Q: The target is a phosphopantetheine-binding protein from Paenibacillus, with this sequence: MNRDQCKQQLLEVMRTKLNLHHIERLEEKMHLQEELRIDSVTLIQLLVYIELEMGYEVPDEDIEPSTFKTVEGLIDFIATLERNDLHQVSVQSNTEDKQ

The starting minibinder is: SPEEEVRRALERIRAMKGAGQMADELEYIVNLFAENGAEDLLRQMAAALEDFLAEDIDTDSERAVDRASLRLIIKLRKVYPKFVLEMRRRAQ

Folding the sequences together gives this model.
Amino acid sequence: MNRDQCKQQLLEVMRTKLNLHHIERLEEKMHLQEELRIDSVTLIQLLVYIELEMGYEVPDEDIEPSTFKTVEGLIDFIATLERNDLHQVSVQSNTEDKQ
Amino acid sequence: SPEEEVRRALERIRAMKGAGQMADELEYIVNLFAENGAEDLLRQMAAALEDFLAEDIDTDSERAVDRASLRLIIKLRKVYPKFVLEMRRRAQ
């Protein structure tokens, strides 16, 4: 998967689903907690929407602690974990909602 | 009560080296569930917290604590969306 596409999808989720309106753009060097202010609760919510909105399946297996430190680590996690493009069909378009 | 069980578990987690900030942050979810009468979800949260507390975590290892904390966050991602869906259902 293209890293810029993943970054754009993450930005969309953060702004529209998590209401993190202070985030205007994502750069891979950015720290999730210290710069983007993503705490434990927001991380839980982010993982939910990675599954529901982006169509990836987050496994229950062990994850390296550094994975969610930076945007780079998060993108790596999504790309390594999710190679299944069928997830994109799982977005329920039962409404006429454009986003 | 399920709320008291969760809060007691969070107090124990807060006392652990390296997990206190997460425990403070997770209290938001306890308050949210309690305010909305989500007793079954509080029980599920309590179970996840007790699973975390039952792990044989080397608390002298920051990495071990961080790894266990991520496991808890991963588990809670299965509990939290049930609340979101319930609130959406109530609001329709």

A: All structures and binding changes here are computer predictions, not laboratory measurements.

Q: The first round changes the binder from L to M at position 26 and from I to T at position 74. What happens?

A: The predicted effect is strongly negative. L26, on the binder's helix 2, grazes target S40, V41 and I44, while I74, on helix 4, rests against target I63. The mutant cannot be placed reliably on the target. Polar threonine may suit I63 poorly, but either mutation could be responsible. The starting sequence remains the working design.

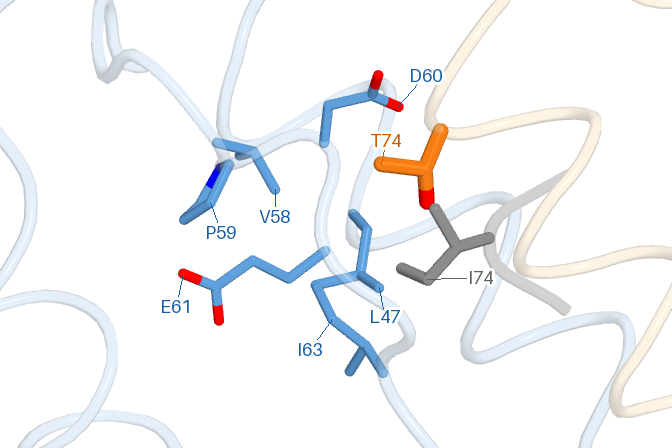
I to T at position 74, with the old side chain gray, the new one orange, and target residues including V58, D60 and I63 blue. In every panel, a dashed line is a polar contact in that particular model; a bond that most other predictions lack is treated as absent in the text.

Q: What about Q to L at position 21, with I to M at position 73?

A: This pair has a large negative predicted effect. Binder Q21, on helix 2, only brushes target Q33, whereas I73, on helix 4, sits against target L43 and I44. Flexible methionine might fit that hydrophobic patch less well than branched isoleucine, though there is no dependable model of the mutant complex to show it. Both mutations are dropped.

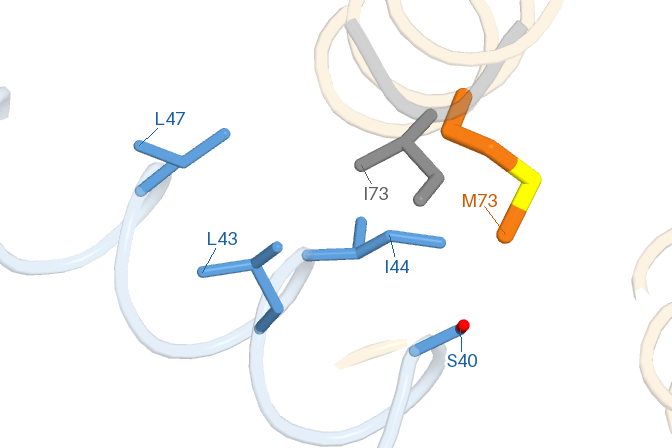
I to M at position 73, beside target S40, L43, I44 and L47.

Q: How do R to D at position 67 and Y to N at position 80 fare?

A: Their predicted effect is sharply negative, so neither is kept. On helix 4, R67 forms a salt bridge with target E64 and touches P65, while Y80 lies against target I44 and Q45, hydrogen bonding to the latter. Neither replacement holds a steady contact, plausibly because aspartate repels E64 and asparagine lacks the ring's reach. The binder shifts: its V84 and L85 find new contacts, but its E25 loses its hydrogen bonds to target S40.

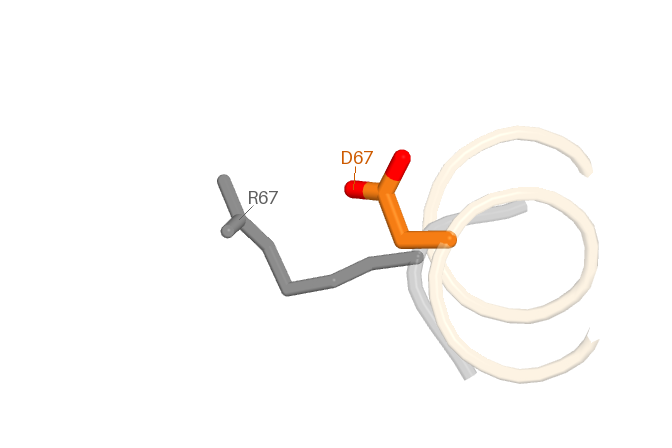
R to D at position 67, with the earlier binder overlaid on the new pose and no target residue near enough to draw.

Q: And V to A at position 6, with A to L at position 48?

A: The predicted effect is positive, and both mutations enter the working design. Position 6 is on the binder's helix 1 and position 48 on helix 3. Neither has a steady contact with the target before or after, so the interface does not explain the gain. A change in the binder's internal packing is one possibility.

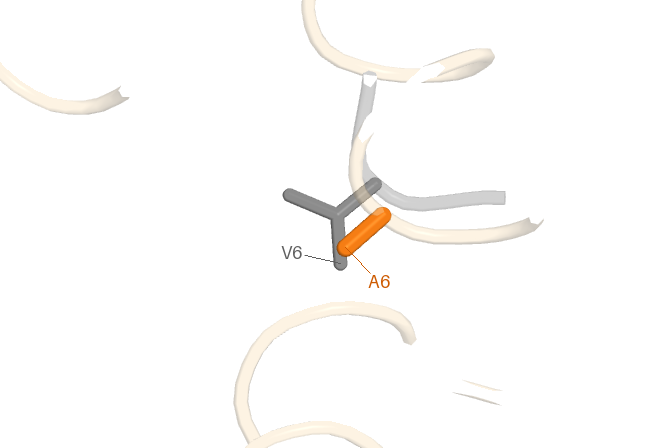
V to A at position 6, with no target residue close enough to show.

Q: From that design, what comes of E to K at position 25 and R to I at position 88?

A: A strongly negative effect is predicted, leaving the working design unchanged. E25, on helix 2, hydrogen bonds to the backbone and side chain of target S40, despite lying beside the target's acidic D39. R88, on helix 4, just reaches target Y49. Lysine looks attractive next to D39, but it cannot accept hydrogen bonds as glutamate does. That explanation is tentative, since the mutant has no reliable bound arrangement.

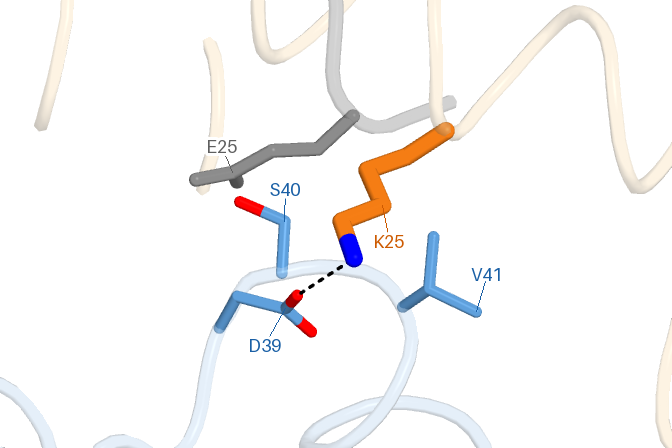
E to K at position 25, near target D39, S40 and V41.

Q: The next round pairs Y to F at position 28 with L to A at position 42. What is the result?

A: The predicted effect is negative by a wide margin, and the pair is discarded. Y28, on helix 2, leans on target V41, a contact phenylalanine does not maintain. Position 42, on helix 3, has no steady target contact either way, though alanine could leave a gap within the binder. Elsewhere, binder R63 and D66 lose target E64 and P65, while binder L70 and R71 gain some packing.

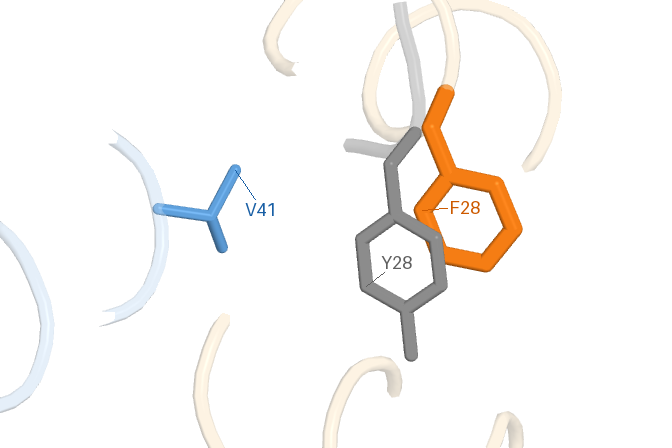
Y to F at position 28, shown with target V41.

Q: What do E to Q at position 25 and L to M at position 26 do?

A: They have a strongly negative predicted effect and are not retained. Binder Q25 keeps the hydrogen bonds to target S40 and removes the like charge beside D39, and binder M26 settles against target I44. Those changes look helpful, so the contacts do not account for the outcome.

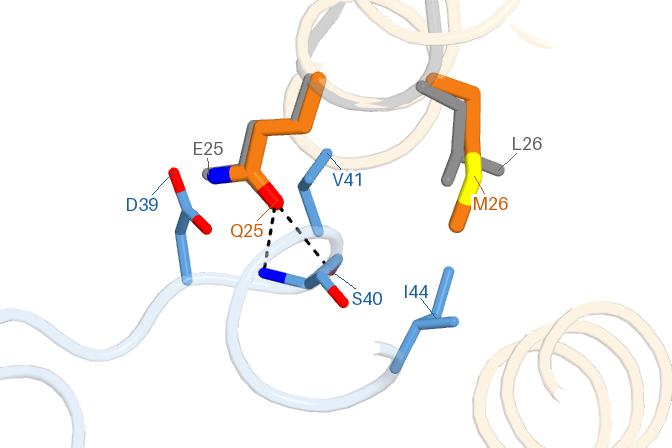
E to Q at position 25 and L to M at position 26, with target D39, S40, V41 and I44.

Q: How about E to D at position 25, with R to K at position 71?

A: The prediction is a large negative effect, although both charges are preserved. Binder D25 still bonds to the backbone of target S40 but loses the bond to its side chain. On helix 4, R71 has a salt bridge to target D62, which K71 only skims. Arginine's broad charged group may suit that spot better. The working design stays as it is.

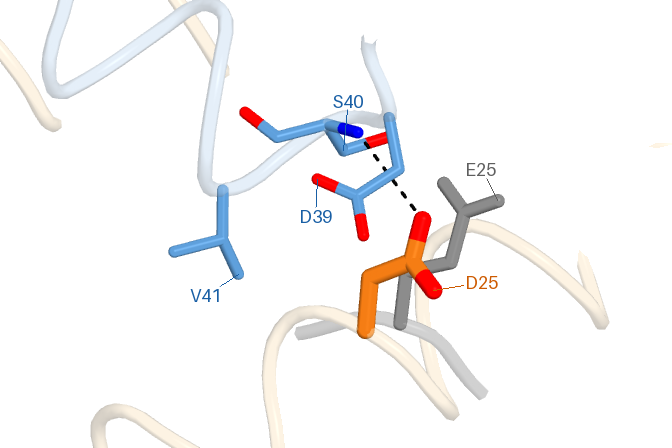
E to D at position 25, next to target D39, S40 and V41.

Q: What follows from R to E at position 71 and Y to F at position 80?

A: Together their predicted effect is heavily negative, and both are set aside. Binder E71 loses the salt bridge to target D62, as expected for like charges. Binder F80 lacks the hydroxyl for bonding to target Q45 and also loses steady packing against I44 and Q45. Either loss could matter.

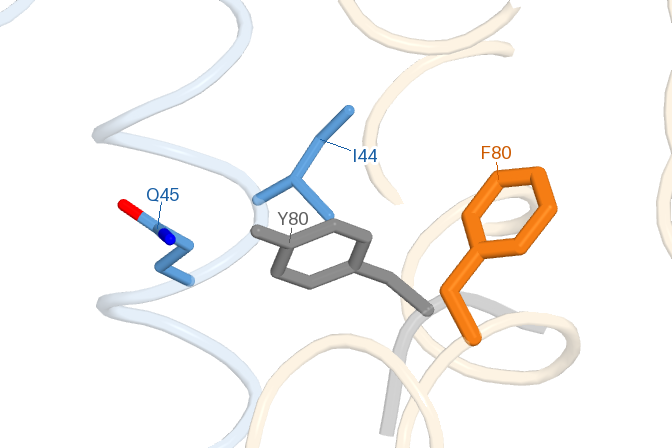
Y to F at position 80, with target I44 and Q45.

Q: And Q to R at position 44, with R to E at position 88?

A: The predicted effect is about neutral, so the working design is unchanged. Binder position 44, on helix 3, makes no steady target contact in either form. Binder E88 turns a glancing contact with target Y49 into a hydrogen bond, with no evident net benefit.

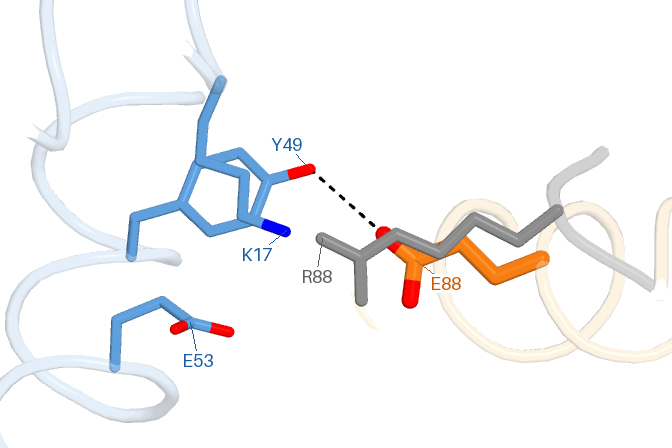
R to E at position 88, near target K17, Y49 and E53.

Q: What if E to D at position 25 comes with L to F at position 76?

A: That combination is strongly negative in the prediction and is dropped. Here binder D25 keeps the hydrogen bonds to target S40, and F76, on helix 4, meets target I44 as leucine does. The contacts offer no clear cause. They also caution against blaming the earlier aspartate result on a lost hydrogen bond alone.

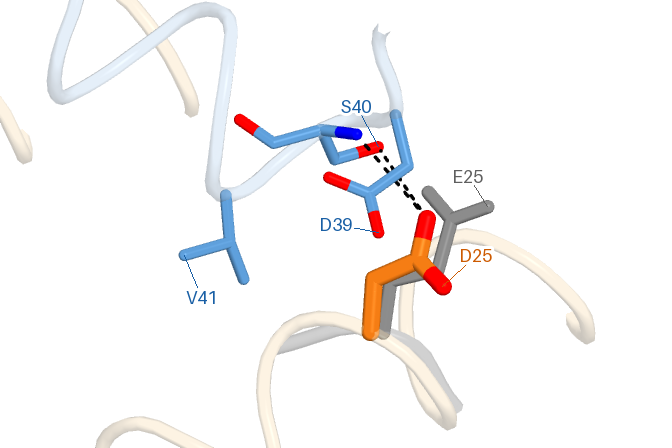
E to D at position 25, alongside target D39, S40 and V41.

Q: How does the round with L to A at position 26 and D to S at position 66 go?

A: Its predicted effect is large and negative, so neither mutation stays. Binder L26 lightly touches target S40 and I44, and D66, on helix 4, rests on target P65. Smaller side chains may remove support at both sites, but the mutant's placement is too uncertain to tell.

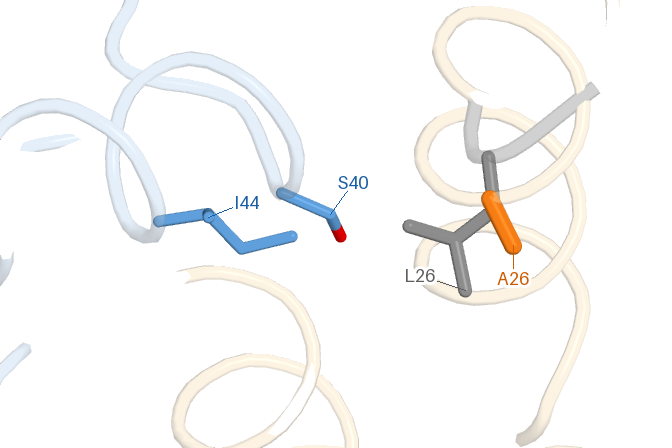
L to A at position 26, with the variant overlaid on the earlier design's pose beside target S40 and I44.

Q: What about E to R at position 25 and L to F at position 70?

A: The predicted effect is strongly negative, and the working design stands. Binder R25 gains a salt bridge to target D39 but gives up the S40 hydrogen bonds. On helix 4, L70 nestles against target I63 and F68, and the larger F70 also reaches target L43, E64 and P65. Some contacts appear elsewhere, but binder R63 and R71 lose their salt bridges and D66 loses its packing. The ring may be displacing its neighbours.

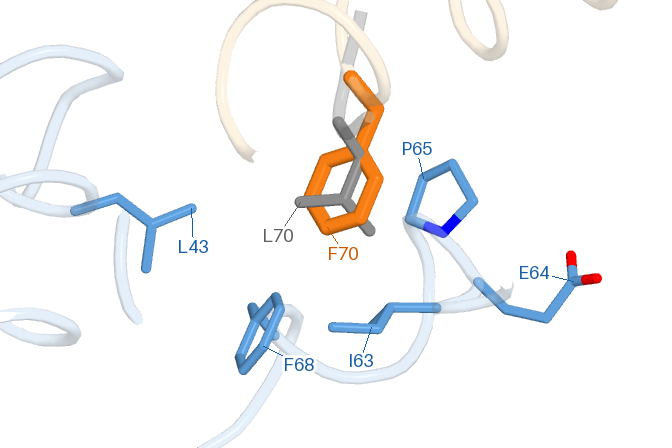
L to F at position 70, among target L43, I63, E64, P65 and F68.

Q: And V to L at position 30, with L to M at position 70?

A: A large negative effect is predicted, so these are left out too. Binder M70 keeps target I63 and F68 and adds P65, while position 30, on helix 2, has no steady target contact before or after. Nothing in those contacts explains the decline.

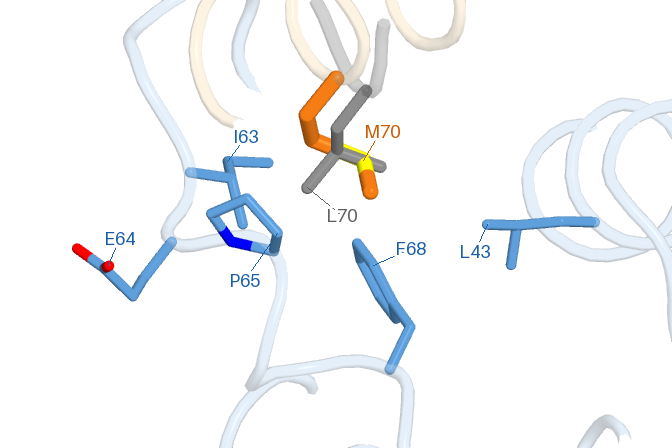
L to M at position 70, with target L43, I63, E64, P65 and F68.

Q: What happens with R to E at position 63 and P to R at position 81?

A: The predicted effect is strongly positive, and both helix 4 mutations join the working design. Binder position 63 loses its salt bridge to target E64. However, where P81 touches only target V48, R81 lies along V48 and L52 and forms a salt bridge with E51. Binder Y80 also gains target V48, and binder V84 gains target Y49 and L52. Arginine's long stem and charged tip suit a hydrophobic patch edged by an acid, and removing proline may regularize the helix. Position 81 is a plausible source of the gain, but no variant separates the two mutations.

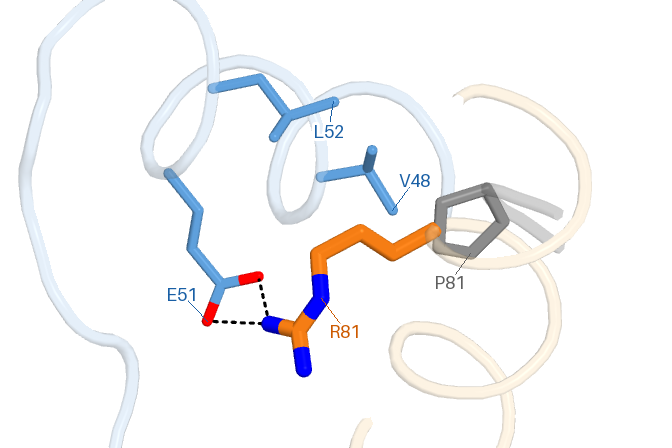
P to R at position 81, beside target V48, E51 and L52.

Q: On that design, what do L to R at position 70 and I to M at position 73 do?

A: Their predicted effect is negative, and neither is adopted. Binder R70 trades hydrophobic packing against target I63 and F68 for a salt bridge with D62 and contact with P65. Binder M73 keeps target I44 but exchanges S40 and L43 for V41. Binder E25 also loses its hydrogen bonds to target S40. The new contacts apparently do not compensate.

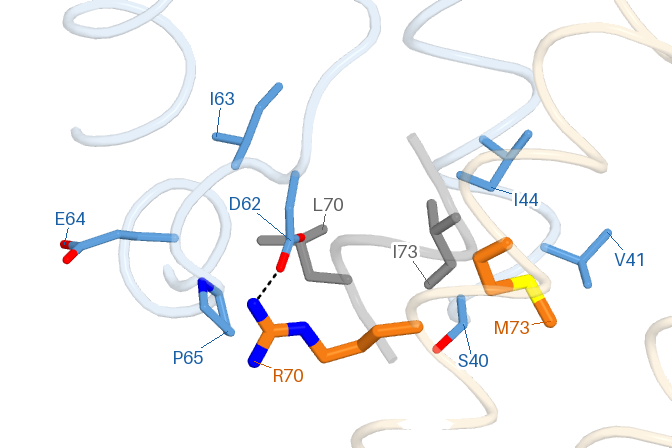
L to R at position 70 and I to M at position 73, with target residues including S40, V41, I44, D62 and P65.

Q: Which design comes out best overall?

A: It carries V to A at position 6, A to L at position 48, R to E at position 63 and P to R at position 81. The predicted effect relative to the start is strongly positive, and the interface is modelled with confidence.

Its sequence is: SPEEEARRALERIRAMKGAGQMADELEYIVNLFAENGAEDLLRQMAALLEDFLAEDIDTDSEEAVDRASLRLIIKLRKVYRKFVLEMRRRAQ

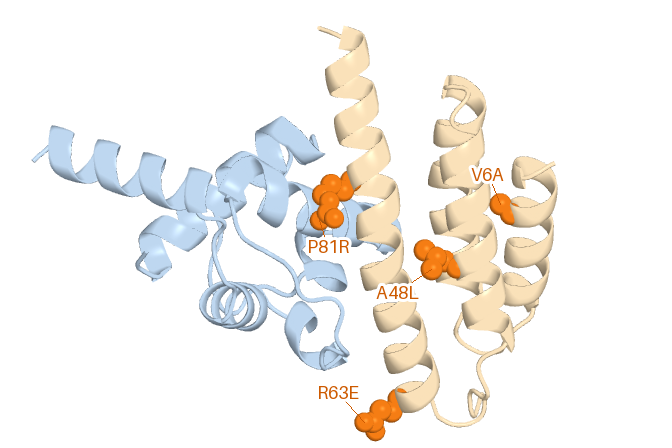
The whole final complex, with the target pale blue, the binder pale orange and side chains that differ from the start as orange spheres.

Q: What does this target want from a binder?

A: The predictions favor a helix 4 that combines hydrophobic packing with basic side chains. Binder L70 and I74 cover target I63, binder I73 and L76 cover target I44, and binder V84 and L85 meet target L52. Binder Y80 supplies a ring for packing and a hydrogen bond to target Q45. Around these, binder R67, R71 and K78 pair with target E64, D62 and D60 respectively, binder R77 and R81 with target E51, and binder R88 with target E53. On helix 2, they favor glutamate at 25 bonding to target S40, leucine at 26, and Y28 and I29 against target V41.

They disfavor acids at binder positions 67 and 71, a polar residue at 74, loss of tyrosine at 28 or 80, and longer or bulkier replacements at 70, 73 and 76, even when these add contacts. Every mutation comes paired with another, so these preferences are inferences. Overall, the predictions favor preserving the central contacts while extending the interface toward target V48, E51 and L52.